User: The target is a DUF3558 domain-containing protein from Streptomyces.

Target sequence: MQITSSAQPKQHWKVPVAALALFTLASGITACSTASNGETKEYKVPSSLCGTPVSGELLSPFLPPGGSVSSKTDGAAAAGIKRCEITVDEKPALTATTEWREKGERPSDVALDHQRMDMTDHESTGTYLFSGTGAVGRVDGCKNPAFKGDLFTVVETHVDSDDKAAMKKLITAYTEATRNTDNCGAR

Starting minibinder: GIKEARKLIKRFFKQLEKRLGKKVKKTKKGRRIRKRFRKRKRRFERRLSRRLRSKGEDDFADLEEQLQNIEVLVFVDIDEELEKEDA

Modelled complex:
Amino acid sequence: MQITSSAQPKQHWKVPVAALALFTLASGITACSTASNGETKEYKVPSSLCGTPVSGELLSPFLPPGGSVSSKTDGAAAAGIKRCEITVDEKPALTATTEWREKGERPSDVALDHQRMDMTDHESTGTYLFSGTGAVGRVDGCKNPAFKGDLFTVVETHVDSDDKAAMKKLITAYTEATRNTDNCGAR
Amino acid sequence: GIKEARKLIKRFFKQLEKRLGKKVKKTKKGRRIRKRFRKRKRRFERRLSRRLRSKGEDDFADLEEQLQNIEVLVFVDIDEELEKEDA
Repeated sequence: MQITSSAQPKQHWKVPVAALALFTLASGITACSTASNGETKEYKVPSSLCGTPVSGELLSPFLPPGGSVSSKTDGAAAAGIKRCEITVDEKPALTATTEWREKGERPSDVALDHQRMDMTDHESTGTYLFSGTGAVGRVDGCKNPAFKGDLFTVVETHVDSDDKAAMKKLITAYTEATRNTDNCGAR
Repeated sequence: GIKEARKLIKRFFKQLEKRLGKKVKKTKKGRRIRKRFRKRKRRFERRLSRRLRSKGEDDFADLEEQLQNIEVLVFVDIDEELEKEDA
């Protein structure tokens, strides 16, 4: 007769019990409302990846709490590769890449070159391939006379994540925004 | 060591080729899929060989996890090819 309506459970009276349940509910409400307050980002979340505008709301799920954020951009521009890495407290958090590939390559081909993403629980739409830890998108409609194939976007996390929905939103927005860059060229 | 990593990679691709052969029929589409697979295999083997030459044994601690991920990605490509209509 667990009074499922009250709260004296056997799970080690971890619920002991009606008054503690009320206390637990208050704690639960506080925990829900303090996801950003209990351990917060003491830095301003960036609103760009590799110089490409991306809402900070889309980046935030993949950036850990901490005191400082920075980013560095590098790559082999002559080879059609631009890479940036966002660090929090001097530790890598998120890497974004744009890269030109040969005709006929797919997001899965590109993902093979980016071994930090765990694709065990992947989803694919053809244009996008993503998991909780990474994603690849194809930037349709790009024509840059320096390159003959297709442009791809890549996002990789350095933090644990299983949030495919957040990753899908991020790669979609980053890919759409990348379409408007000089790297993409003609639309 | 390096020799053991190379054996693991060779065995992995041999087993992957067996799975490919069971899944992919000997048709025009099947030949296209096998051609794509061989291109991807060569690219991946070159990358792993460069890492083996430039890194010590400790850099291969996650090799089995990386190979599992490669298998996932290979079959993503195969499934996409199988869903295409033949020309």

Advisor: All structures and binding effects here are computed predictions rather than measurements.

User: In the first trial, K39A+L73F would impair recognition of the target. True?

Advisor: True, predicted recognition is greatly impaired. In the starting binder, Lys39 forms a salt bridge with target Glu102, and Leu73 nestles against target Ser108, Ala111, Leu112 and Met119. Alanine removes a charge and phenylalanine may crowd that patch, but the variant cannot be placed reliably, so the cause is uncertain.

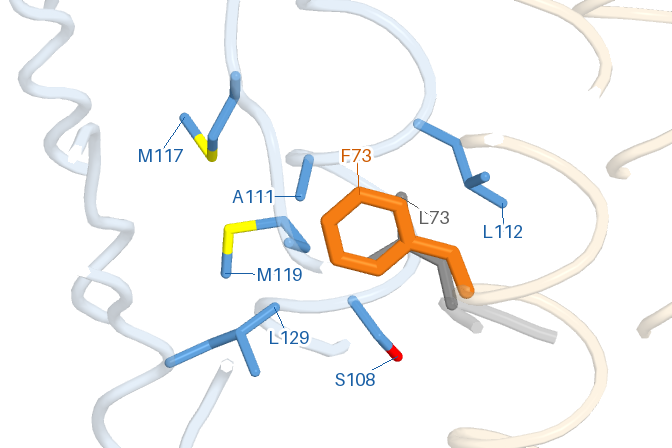
L73F beside target Ser108, Ala111, Leu112 and Met119, with the old side chain gray, the new one orange and target residues blue. Here and below, any dashes link polar atoms that lie close in one sampled model; the text counts only contacts that most of the models share.

User: Is L48V+E65R predicted to improve on the running best?

Advisor: Yes, greatly, and both changes carry forward. Neither old residue has a steady target contact, nor does Val48. Arg65, on binder helix 3, hydrogen-bonds to the backbone of target Gln115, and the binder shifts so that its Gln66 and Asn69 also meet that residue. This suggests Arg65 matters, without isolating it.

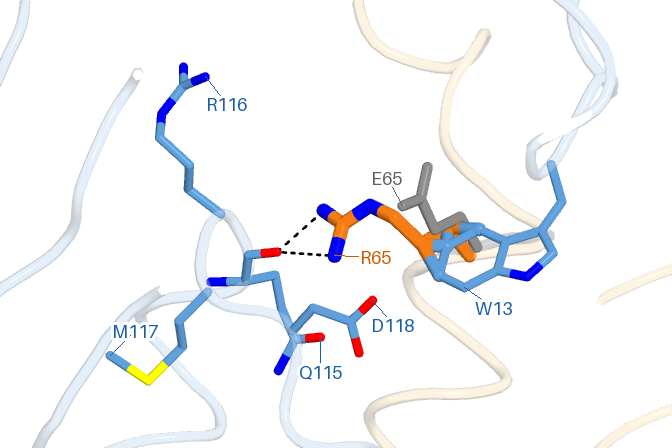
E65R near target Gln115 through Asp118, with the old binder laid onto the new pose.

User: Tell me whether E4F+G56R leaves binding better or worse.

Advisor: Neither; predicted binding is about equal, so the running best stays. Binder positions 4, in helix 1, and 56, in a loop, make no lasting target contact before or after.

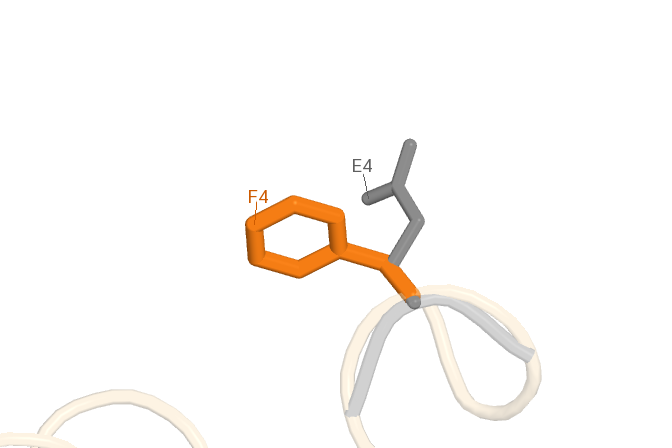
E4F, with the old binder laid onto the new pose and no target residue close enough to draw.

User: Weaker or stronger: the binder with R40L+E57G?

Advisor: Neither, as modelled, and the pair is dropped. Arg40, on binder helix 2, hydrogen-bonds to target Ser108 and pairs with Asp109, whereas leucine only grazes them. The binder shifts and its Lys39 gains salt bridges to target Glu105 and Asp109, perhaps compensating. Binder position 57 has no steady contact either way.

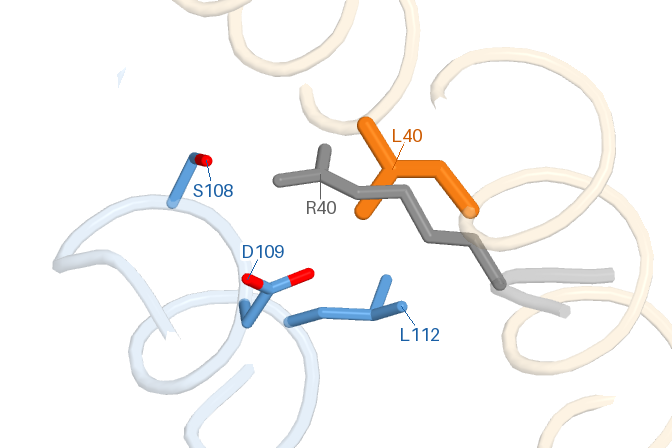
R40L beside target Ser108, Asp109 and Leu112.

User: Estimate whether A61D+R65E improves, impairs or maintains binding.

Advisor: It likely impairs binding, by prediction, and is discarded. Binder positions 65 and 69 lose their hydrogen bonds to target Gln115, while position 61 stays unengaged. Added negative charge may suit this surface poorly, since target Asp118 is nearby.

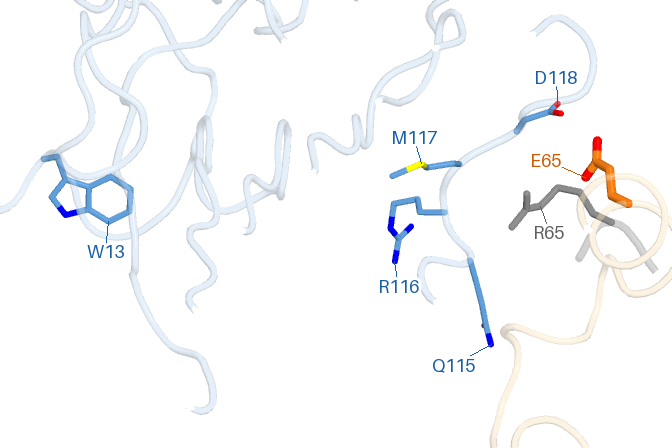
R65E near target Gln115 through Asp118.

User: Does R47Q+V76E still hold onto the target as well as before?

Advisor: Yes, it is predicted to hold better, and becomes the running best. Binder Arg47 only brushes the target, while Gln47 hydrogen-bonds to target Asp113. Binder Glu76 keeps valine's contact with target His122 and adds a hydrogen bond. Either new bond could help, as could the accompanying shift in pose.

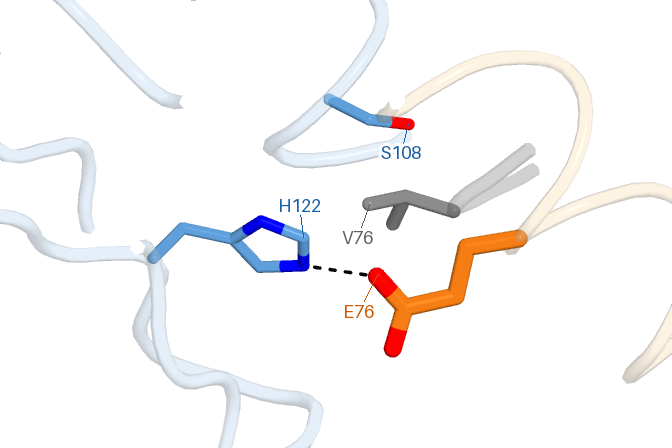
V76E beside target Ser108 and His122.

User: R36K+R40K would impair recognition. True?

Advisor: True in the predictions, so both arginines stay. Binder Arg40 touches target Leu112, pairs with Asp113 and bonds to the Asp109 backbone; lysine manages only a salt bridge to Asp109. Binder position 36 loses just its proximity to the like-charged target Arg106. Arginine's broad, branched tip may supply something that charge alone cannot.

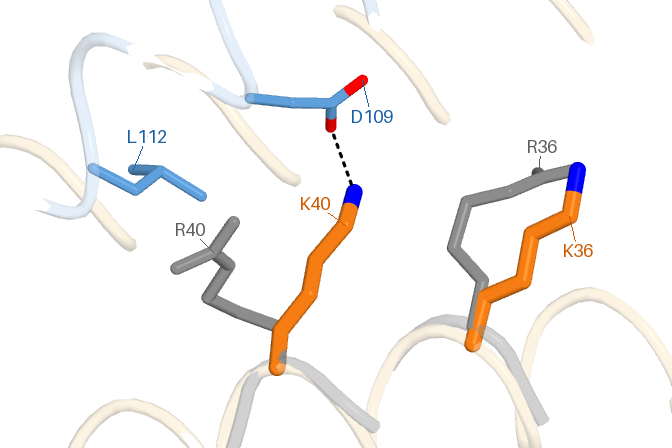
R36K+R40K with target Asp109 and Leu112, the old binder laid onto the new pose.

User: Is R65E+E76R an improvement on the running best?

Advisor: No, it is a large predicted step backward. Binder Glu65 gives up arginine's contacts with target Gln115 through Met117 and, despite bonding to the Asp118 backbone, brings two negative charges together. Binder Arg76 preserves the contacts with target His122, though its reversed charge could also contribute.

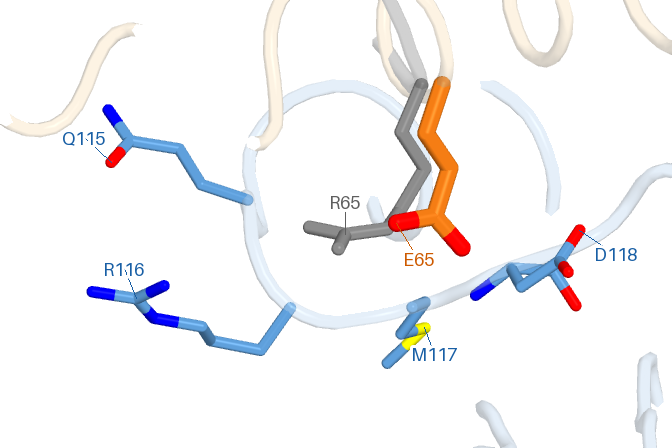
R65E beside target Gln115, Arg116, Met117 and Asp118.

User: Does Q47L+R65M leave binding better or worse?

Advisor: Neither; computed binding is about equal, and the running best stands. Binder Leu47 touches target Asp113 without glutamine's hydrogen bond. Binder Met65 loses the bond to target Gln115 but still lies along Arg116, Met117 and Asp118, suggesting that packing provides much of arginine's value here.

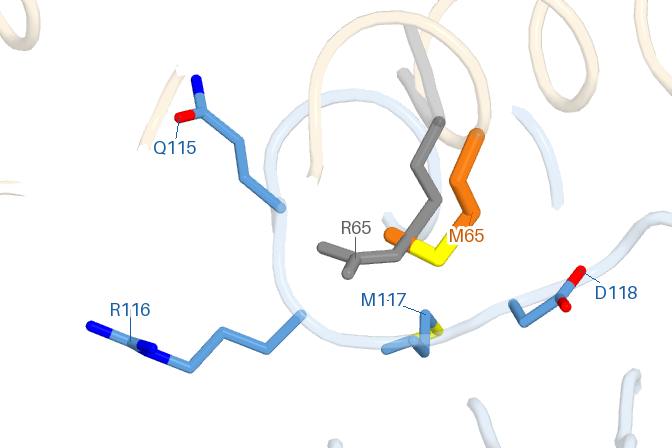
R65M beside target Gln115 through Asp118.

User: Weaker or stronger with R51Q+L73V?

Advisor: Weaker, by prediction, so neither is kept. Binder Val73 retains most of leucine's partners but no longer reaches target Leu129. Binder position 51 trades packing against target Gln115 for a hydrogen bond. A less well filled hydrophobic patch is a plausible cause.

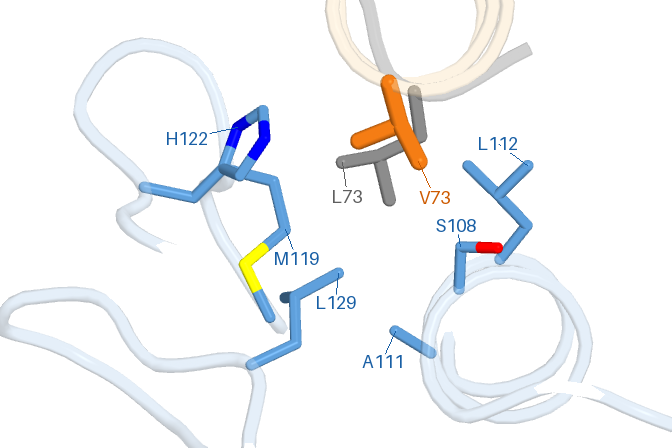
L73V among target Ser108, Leu112, Met119, His122 and Leu129.

User: Estimate whether L73H+D77Q improves, impairs or maintains binding.

Advisor: It is expected to impair binding severely. Histidine brings polarity to binder Leu73's largely hydrophobic surroundings, and glutamine removes the charge that pairs binder Asp77 with target Arg106. Either could hurt, but no dependable pose emerges to show the new contacts.

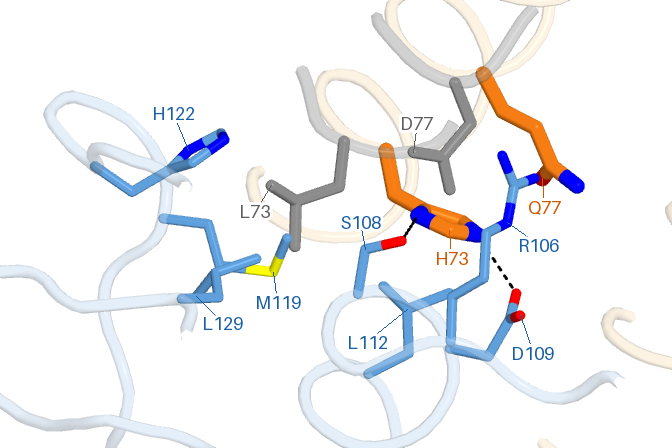
L73H+D77Q with target Arg106, Ser108, Leu112, Met119 and Leu129.

User: Does R40Y+D77K hold on as well as the running best?

Advisor: No, its modelled hold is far weaker. Binder Tyr40 still touches target Leu112 but loses arginine's polar links to Asp109 and Asp113. Binder Lys77 pairs with target Asp109, abandoning aspartate's bonds to Arg106 and Ser108. The new pairing apparently cannot cover the losses.

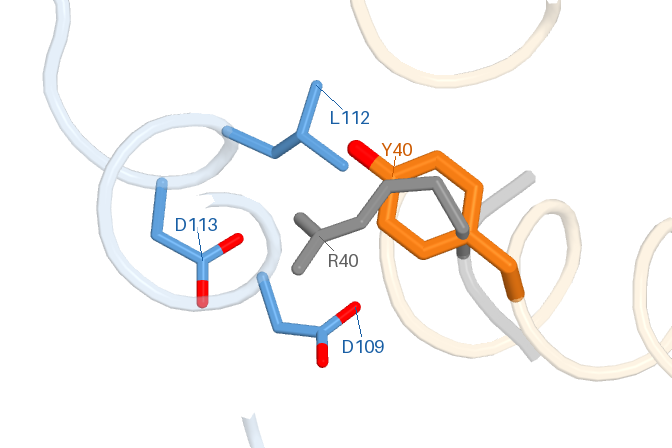
R40Y beside target Asp109, Leu112 and Asp113.

User: Q68R+E81D would impair recognition. True?

Advisor: Not true; predicted recognition improves, and both changes carry forward. Binder Gln68 only skims target Thr120, while Arg68 rests against it and forms a salt bridge with Asp118. Binder Asp81 pairs with target Arg106, where glutamate has no steady contact. Both complement a target charge, so either may deserve credit.

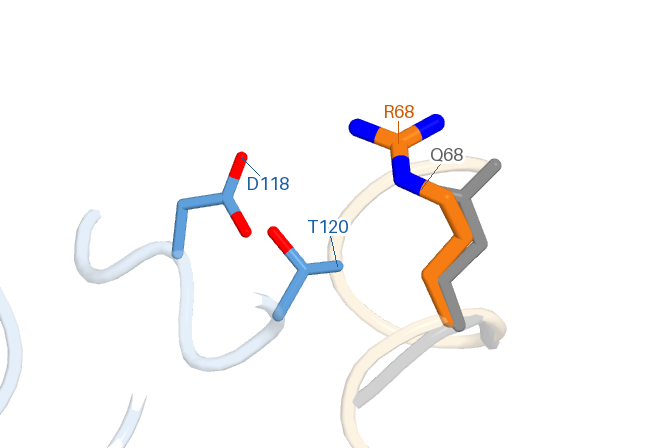
Q68R beside target Asp118 and Thr120.

User: Is R40L+Q66M an improvement?

Advisor: No, a predicted step backward. Binder Leu40 keeps contact with target Leu112 but forfeits the salt bridges to Asp109 and Asp113. Binder position 66 touches target Gln115 either way. R40L is tolerated in the earlier trial with E57G, so its cost may depend on context, or Met66 may be responsible.

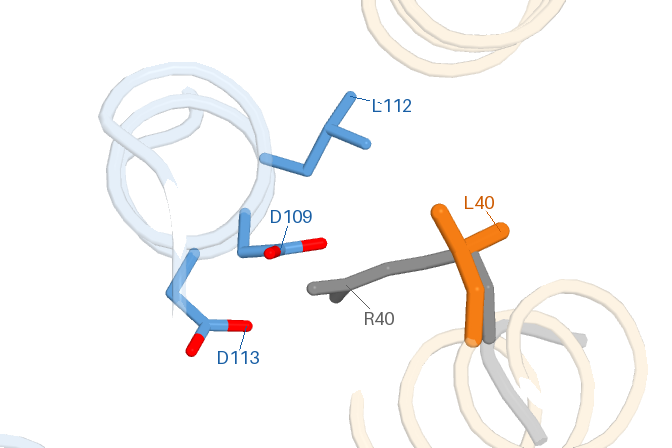
R40L beside target Asp109, Leu112 and Asp113.

User: Tell me whether R36H+I70F binds better or worse.

Advisor: Neither; the prediction is about level, and the pair is set aside. Binder His36 lightly touches target Arg106 and Asp109, easing a like-charge encounter without evident gain. Binder Phe70 meets target Leu112 as isoleucine does, suggesting room for either hydrophobic shape.

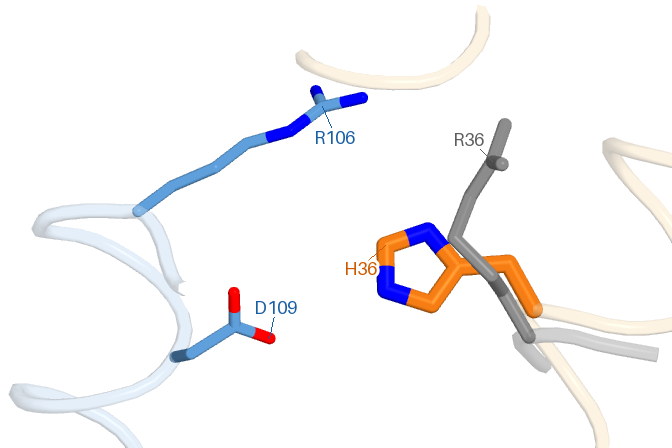
R36H near target Arg106 and Asp109.

User: Weaker or stronger with Q47H+E76Q?

Advisor: Weaker, as computed. Binder His47 hydrogen-bonds to target Gln115 instead of Asp113. Binder Gln76 keeps its bond and packing with target His122 but lacks glutamate's charge. The switched partner or the missing charge could explain the decline.

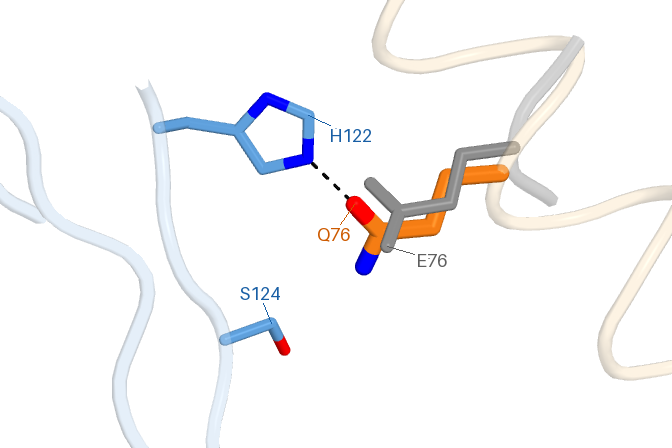
E76Q beside target His122 and Ser124.

User: Estimate what R65Q+V74W does to binding.

Advisor: It is predicted to impair binding greatly. Binder Gln65 bonds to target Asp118 but loses arginine's reach across Gln115 through Met117, and binder Arg68 loses its salt bridge. Binder Trp74 leans on target Leu112, which valine hardly reaches, while binder Arg40 loses that contact. Both shortening and crowding may contribute.

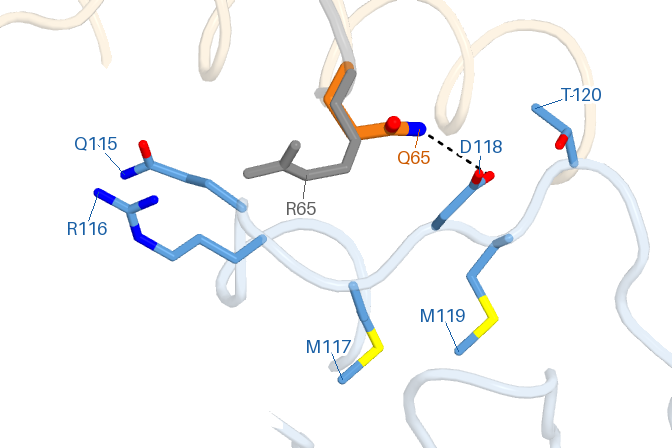
R65Q beside target Gln115 through Thr120.

User: Which design is best overall, and what does this target want?

Advisor: The best carries R47Q+L48V+E65R+Q68R+V76E+E81D. It is predicted to bind far better than the start, with a confidently modelled interface.

Final sequence: GIKEARKLIKRFFKQLEKRLGKKVKKTKKGRRIRKRFRKRKRRFERQVSRRLRSKGEDDFADLERQLRNIEVLVFEDIDEDLEKEDA

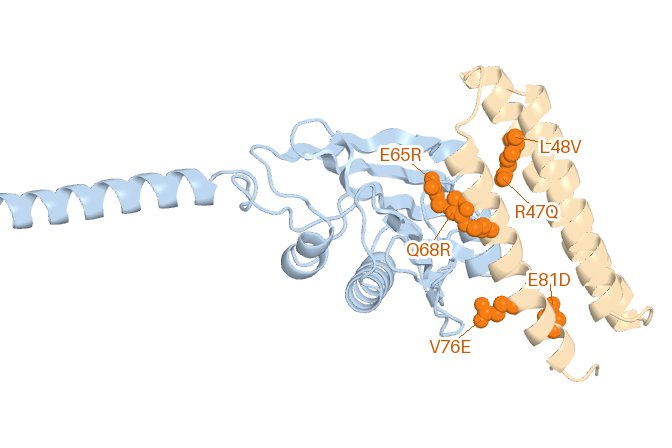
The final complex, with the target pale blue, the binder pale orange and side chains that differ from the start as orange spheres.

Binder helices 2 and 3 carry the interface. Because changes come in pairs, preferences at single positions are inferences. The predictions favor a hydrophobic center, with binder Leu73 against target Leu112, Met119 and Leu129, and isoleucine or phenylalanine at binder position 70.

Around it, they favor complementary charges: binder Arg40 and Arg43 facing the target's Asp109 and Asp113 patch, binder Arg68 facing target Asp118, and binder Asp77 and Asp81 facing target Arg106. Binder Glu76 and Asn69 add hydrogen bonds, to target His122 and the target backbone respectively. Binder position 65 suits a long side chain such as arginine or methionine, and 47 accepts glutamine or leucine.

In the binder, the predictions disfavor glutamate at 65, smaller, aromatic or polar replacements at 73, and losing the negative charge at 76 or 77. Replacing Arg40 is risky, as is combining Gln65 with a bulky Trp74.